# Side chains at the interface of a minibinder and a GntR-type domain

The surface this binder covers is part loop and part helix, a mixture of nonpolar side chains, polar groups and exposed backbone. It belongs to an HTH gntR-type domain-containing protein from Micromonosporaceae, and the binder is a helical miniprotein of 77 residues.

Target sequence: MYVRSNLRPMTNPLSAVPLYQQLADLLAGQIERGELRPGQLLPSELHLQQTYDVSRGTVRMAMRVLRERGLITTIQARGSFVAER

Starting binder: PIPFDPEAFERFRERRFERRVRNAIQLLRQLAEALESGASGGRIAHILFNIKDQLDQILMPAPKEVLREFLDEVAQQ

Backbone model:
């Protein structure tokens, strides 16, 4: 079945690309394609950990990358949102 | 609500542990190969980040987080 190539299409811990960069690129792609729209709340850190099978530290690093790129804004106690650009 | 199945939870924990240990072993092999080949500090750092990710999931799983993972997986079936 076509969706079983690699069986985990999300992230690969054995890749030459670090997991936090893999996750950041996946989310950036969703934002750039409009799948995550400006002002939209991103999934929680725990949800991202479970969805992408990565540690909390990896999620936090990926979020830092996205913030540095201006793709998301984090509001304490409210979460992370796709930037309005 | 889905009844809690302790044996299924234990199998989930064992699968989770074994998978992460296998990944960590392969990453340690990658690290050794990179060091022997004189890879850049950047490449070494990237391997180390992935090792740390796997070790954190092995060594510091809060019991509530592991249980929530299991219950979410069961609920999706």
């Amino acid at each position: 079945m076509y969706v079983r190539s690699n069986l985990r299409p999300m992230t690969n811990p054995l890749s030459a690309v670090p997991l936090y960069q893999q996750l950041a690129d996946l989310l950036a792609g969703q934002i750039e394609r409009g799948e995550l729209r400006p002002g939209q709340l991103l999934p929680s850190e725990l949800h991202l950990q479970q969805t992408y099978d990565v540690s909390r530290g990896t999620v936090r690093m990926a979020m830092r990358v996205l913030r540095e790129r201006g793709l998301i804004t984090t509001i304490q106690a409210r979460g992370s949102f796709v930037a309005e650009r | 609500p889905i009844p809690f199945d302790p044996e299924a939870f234990e199998r989930f924990r064992e699968r989770r542990f074994e998978r992460r240990v296998r990944n960590a072993i392969q990453l340690l092999r990658q690290l050794a190969e990179a060091l022997e080949s004189g890879a850049s500090g950047g490449r070494i750092a990237h391997i180390l980040f992935n090792i740390k990710d796997q070790l954190d999931q092995i060594l510091m799983p809060a019991p509530k987080e592991v249980l929530r993972e299991f219950l979410d997986e069961v609920a999706q079936q």

All structures and outcomes here are computed by a predictive model, and none has been checked by experiment. Each mutant is compared with the template, meaning the best design so far.

## 1. Position 53

Q: Binder D53, in helix 2, rests against target L19 and hydrogen-bonds to S55 and T58. What follows from D to Y at position 53?

A: The mutant is a far poorer predicted binder, and D53 stays. The model cannot place it reliably on the target. A bulky ring probably cannot reproduce the small carboxylate's hydrogen bonds.

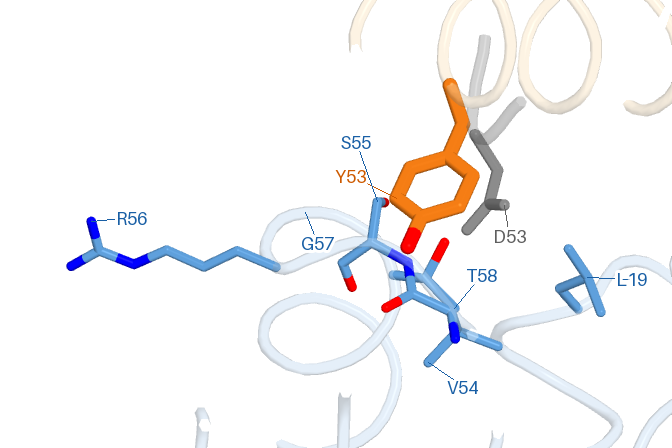
D (gray) to Y (orange) at position 53, overlaid on the template's pose, with target residues including L19, S55 and T58 in blue. Throughout, dashed lines are the polar contacts of just the one model drawn; a bond that most other predictions lack is treated as absent in the text.

## 2. Position 46

Q: Binder H46, also in helix 2, lies against target P18. How does H to F at position 46 fare?

A: The calculation strongly disfavors it, so histidine remains. No dependable complex emerges to explain why, though histidine's smaller size or polarity may matter.

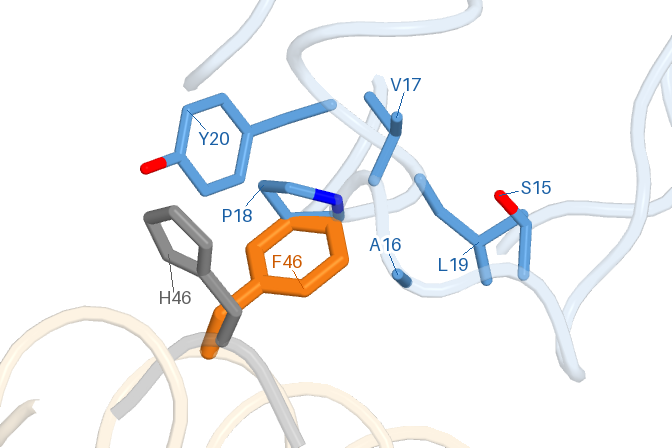
H to F at position 46, overlaid on the template's pose beside target S15 through Y20.

## 3. Position 20

Q: From helix 1, binder R20 forms a salt bridge with the target's own D53. What does R to Q at position 20 do?

A: It gives a much poorer predicted binder and is dropped. Its placement is uncertain, plausibly because a neutral amide cannot supply the charge that pairs with this aspartate.

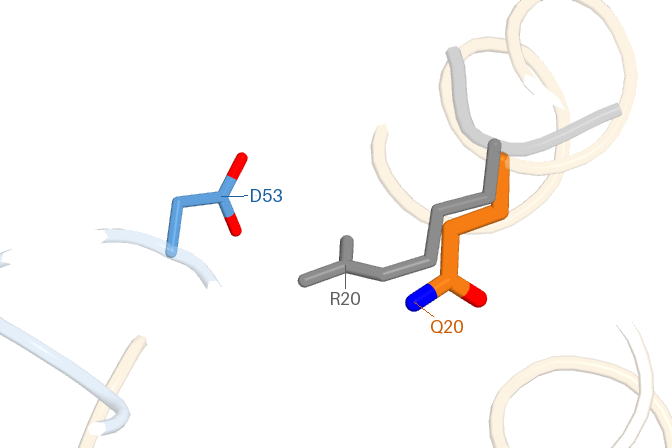
R to Q at position 20, superimposed on the template's pose near target D53.

## 4. Position 65

Q: Binder E65, in helix 3, touches target L46. What comes of E to Q at position 65?

A: This mutant is a better predicted binder and becomes the template. Q65 contacts target L46, Q49 and Q50, hydrogen-bonding to both the side chain and backbone of Q49. Binder D72 also gains a hydrogen bond to target Q50. The likely advantage is that an amide can donate hydrogen bonds, which a carboxylate cannot.

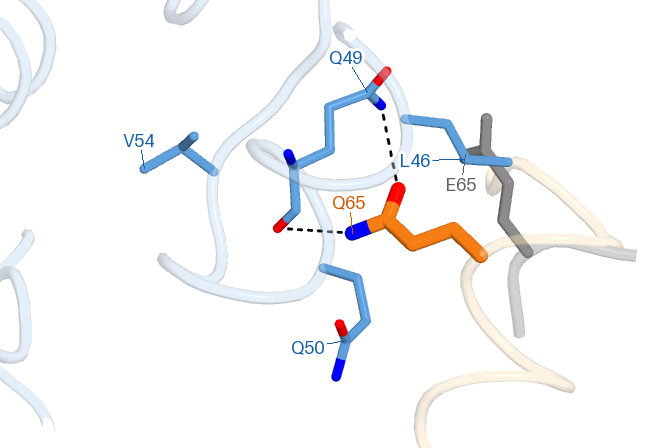
E to Q at position 65, with the earlier binder laid onto the new pose, near target L46, Q49, Q50 and V54.

## 5. Position 54

Q: In helix 2, binder Q54 sits against target P13. How is Q to L at position 54 received?

A: It is disfavored by the calculation, and Q54 is kept. Leucine only grazes P13, although binder Q57 gains a hydrogen bond to the backbone of target D53. The shorter, branched side chain may fit the proline less well.

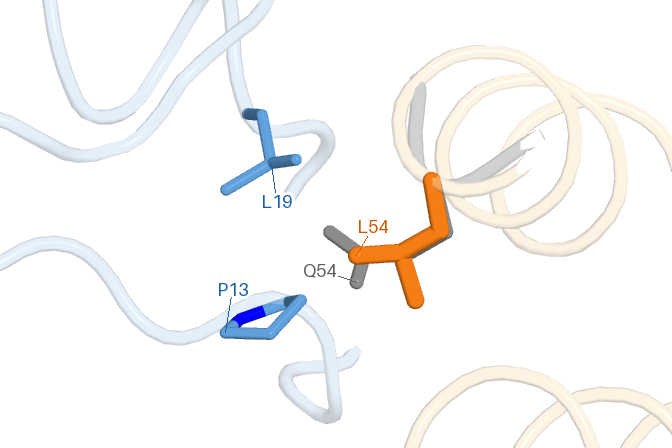
Q to L at position 54, with target P13 and L19.

## 6. Position 50

Q: Binder N50, in helix 2, hydrogen-bonds to the backbone of target P13, S15 and L19 while touching P18 and L19. What happens with N to I at position 50?

A: A far poorer predicted binder results, leaving the template unchanged. The model finds no convincing arrangement. Isoleucine's side chain cannot form hydrogen bonds, so the target loop presumably loses an anchor.

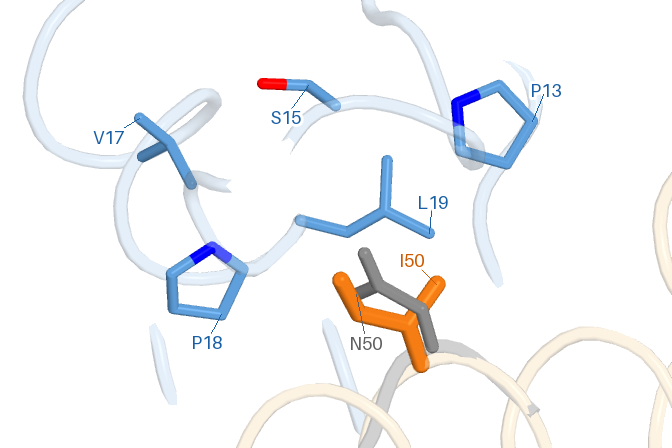
N to I at position 50, overlaid on the template's pose among target P13, S15, V17, P18 and L19.

## 7. Position 46

Q: The template now carries Q65, and its H46 still meets target P18. What does H to F at position 46 do in this setting?

A: Again the mutation is strongly disfavored by the calculation and set aside. With no trustworthy pose in either background, the preference for histidine seems independent of the change at position 65.

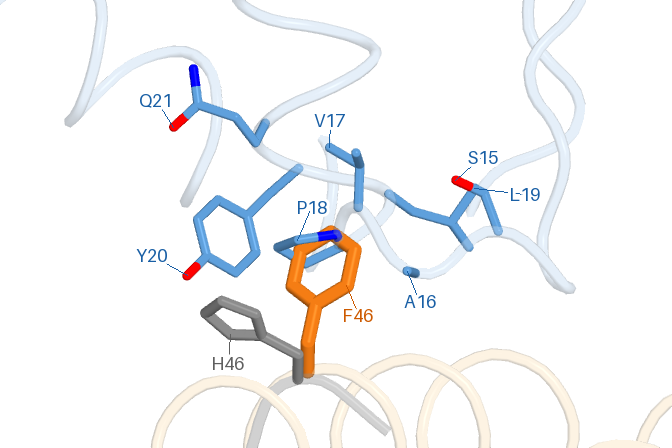
H to F at position 46, superimposed on the template's pose beside target S15 through Q21.

## 8. Position 69

Q: Binder E69, in helix 3, contacts target Q50 and lies near target D53. What is the effect of E to Q at position 69?

A: The mutant is a far better predicted binder and takes over as template. Q69 still touches target Q50, and now hydrogen-bonds to its backbone and to target D53. Replacing repulsion between two acids with a hydrogen bond probably explains the gain.

Nearby, binder Q57 and Q65 gain hydrogen bonds to the backbone of target D53 and V54, respectively, and binder K64 replaces Q65 against target L46.

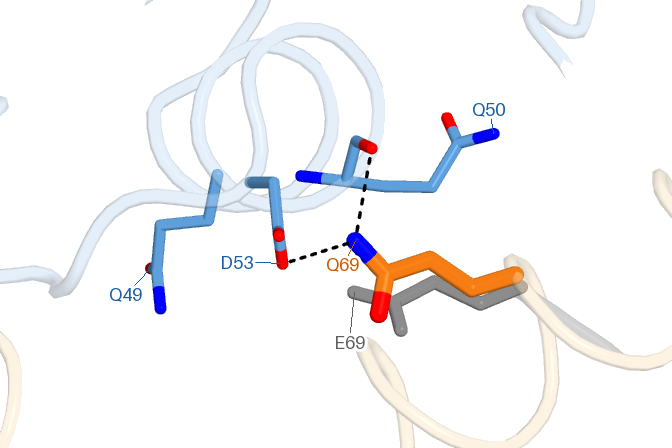
E to Q at position 69, with target Q49, Q50 and D53.

## 9. Position 42

Q: Binder G42, in helix 2, has no consistent contact with the target. What about G to E at position 42?

A: The prediction is essentially unchanged, and glycine stays. Glutamate finds no lasting partner either, which suggests that this position lies outside the interface.

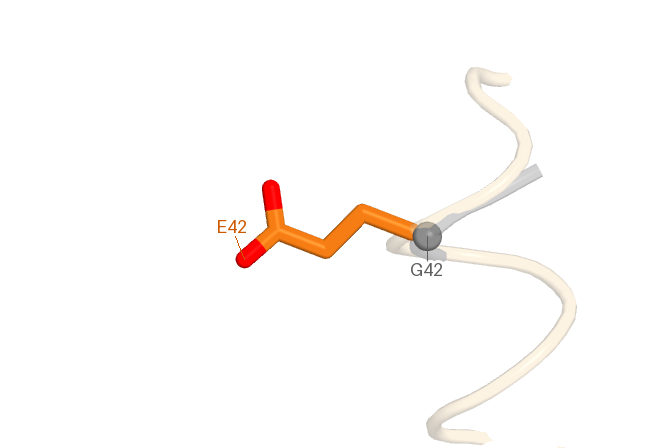
G to E at position 42, with no target residue close enough to show.

## 10. Position 20

Q: Binder R20 still pairs with target D53. How does R to K at position 20 compare?

A: The calculation favors it, and K20 enters the template. Lysine keeps the salt bridge, and binder R16 forms another to the same aspartate. Taken with the glutamine mutant, this suggests that positive charge matters here, while the smaller lysine may leave room for R16.

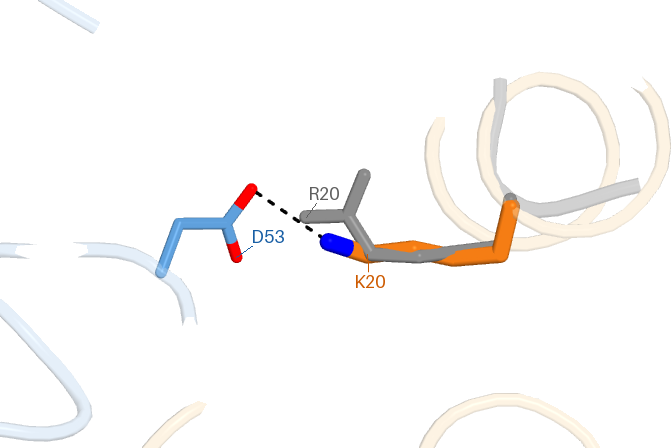
R to K at position 20, with target D53.

## 11. Position 68

Q: Binder R68, in helix 3, leans on target L46 and Q50. Where does R to G at position 68 lead?

A: The mutant comes out about level with the template and is not adopted. The side-chain contacts vanish, but the G68 backbone hydrogen-bonds to target Q50, perhaps offsetting the loss.

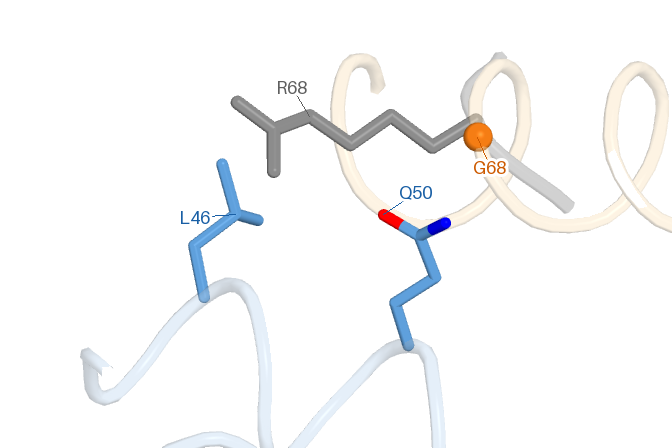
R to G at position 68, with target L46 and Q50.

## 12. Position 19

Q: Binder R19, in helix 1, also makes a salt bridge to target D53. What follows from R to K at position 19?

A: The calculation has no clear preference, so R19 remains. Lysine makes no persistent target contact, but binder R16 and K20 probably supply enough charge.

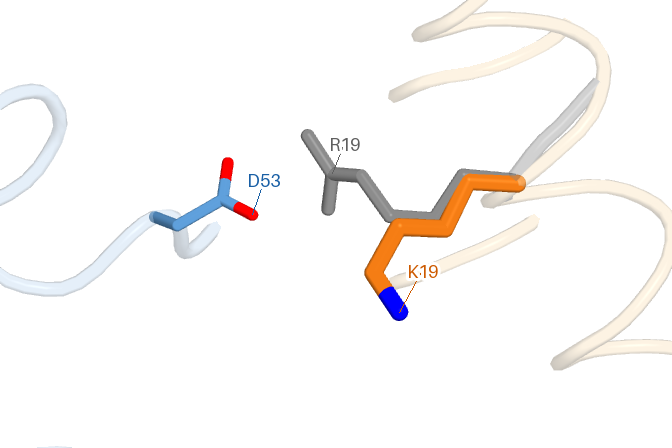
R to K at position 19, with target D53.

## 13. Position 16

Q: One turn along helix 1, binder R16 pairs with that same target aspartate. How does R to K at position 16 fare?

A: Predicted binding is about the same, and the template stands. K16 preserves the salt bridge, so either positive group appears to serve.

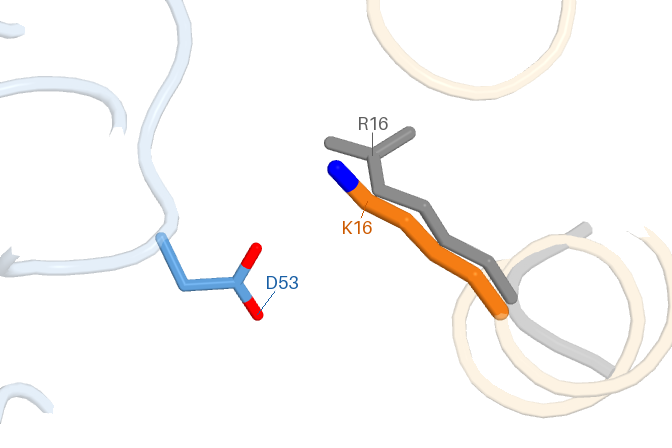
R to K at position 16, with target D53.

## 14. Position 57

Q: Binder Q57, in helix 2, hydrogen-bonds to the backbone of target D53 and lies along V54 and S55. What does Q to S at position 57 do?

A: It makes a poorer predicted binder and is not kept. Serine loses these contacts, probably because it is too short. Elsewhere, binder K20 gains a hydrogen bond to the target D53 backbone, binder Q65 meets target Q50, and binder R68 leaves target L46.

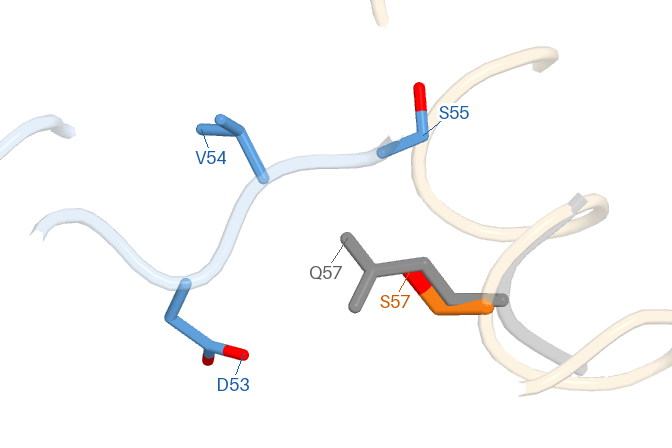
Q to S at position 57, with target D53, V54 and S55.

## 15. Position 57

Q: Starting again from binder Q57 against target D53, V54 and S55, what comes of Q to R at position 57?

A: The calculation disfavors it heavily, and glutamine stays. Arginine still touches V54 and S55, but trades the backbone hydrogen bond for a salt bridge with target D53.

Although binder D53 gains contact with target S55, binder N50 and K64 lose their packing against target P18 and L46, respectively. Binder Q65 also loses its bond to the target Q49 backbone. The larger side chain may unsettle the wider interface.

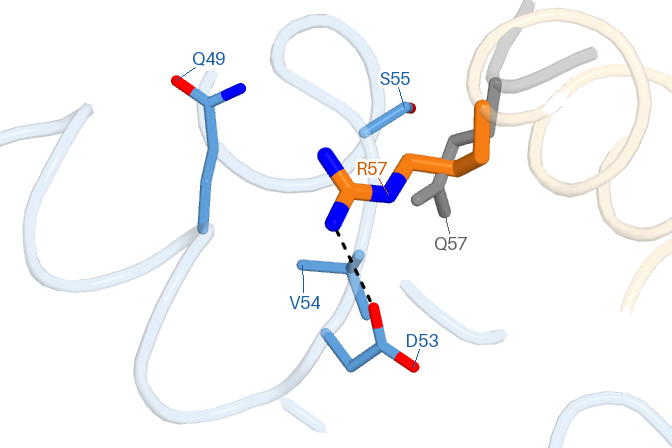
Q to R at position 57, with target Q49, D53, V54 and S55.

## 16. Position 76

Q: Binder Q76, at the tip of helix 3, touches target R4. What happens with Q to D at position 76?

A: The mutant is neither favored nor disfavored, so Q76 is retained. Aspartate forms no stable contact despite its opposite charge to R4, suggesting that this edge contributes little.

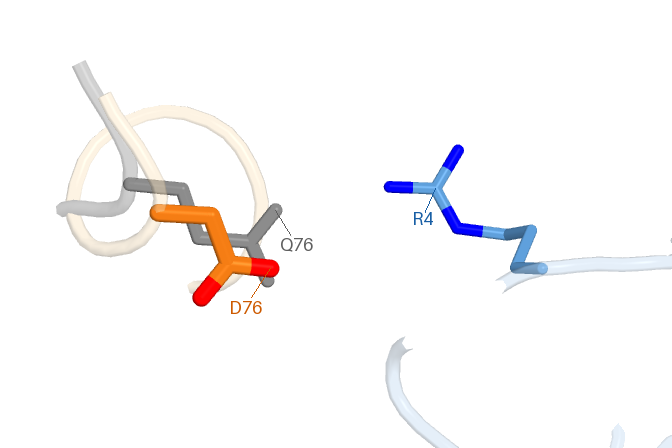
Q to D at position 76, with target R4.

## 17. Position 43

Q: Binder R43, in helix 2, rests on target A16. What is the effect of R to F at position 43?

A: The prediction hardly moves, and arginine stays. Phenylalanine also covers A16, while binder N50 adds a hydrogen bond to the backbone of target V17. Either side chain seems to offer the alanine enough surface.

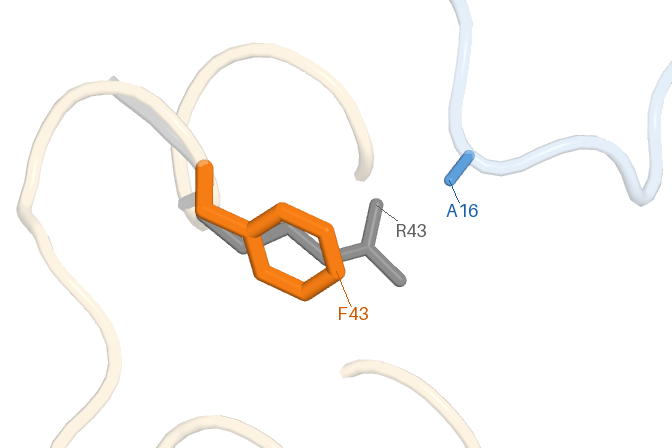
R to F at position 43, with target A16.

## What this target wants from a binder

The best design is mutant 10, a far better predicted binder than the start. It carries R to K at position 20 and E to Q at positions 65 and 69.

Its sequence: PIPFDPEAFERFRERRFERKVRNAIQLLRQLAEALESGASGGRIAHILFNIKDQLDQILMPAPKQVLRQFLDEVAQQ

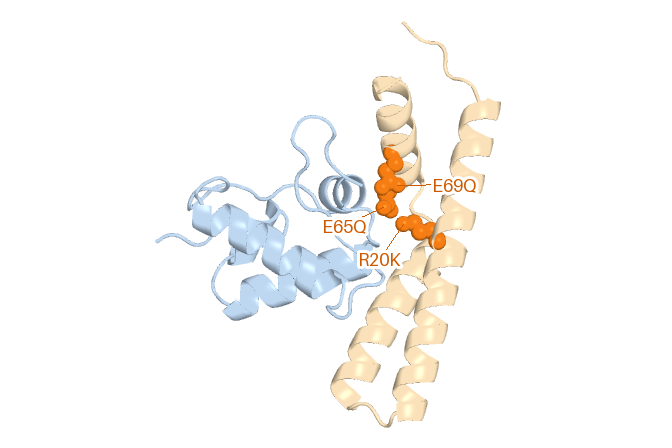
The whole final complex, with the target pale blue, the binder pale orange and the side chains that differ from the start as orange spheres.

On binder helix 2, the predictions favor polar side chains matched to the target's loops: N50 for the backbone between P13 and L19, D53 for S55 and T58, H46 against P18, and Q54 against P13. The nonpolar or aromatic replacements tried at these positions are all disfavored. At binder position 57, glutamine is preferred to both the shorter serine and the longer, charged arginine.

Around target Q49, Q50 and D53, the calculation favors neutral amides over acids at binder positions 65 and 69. It also favors a positive charge at position 20, with lysine ahead of arginine and glutamine far behind. Binder positions 16, 19, 42, 43, 68 and 76 each tolerate the one mutation tried, so they appear to offer more freedom.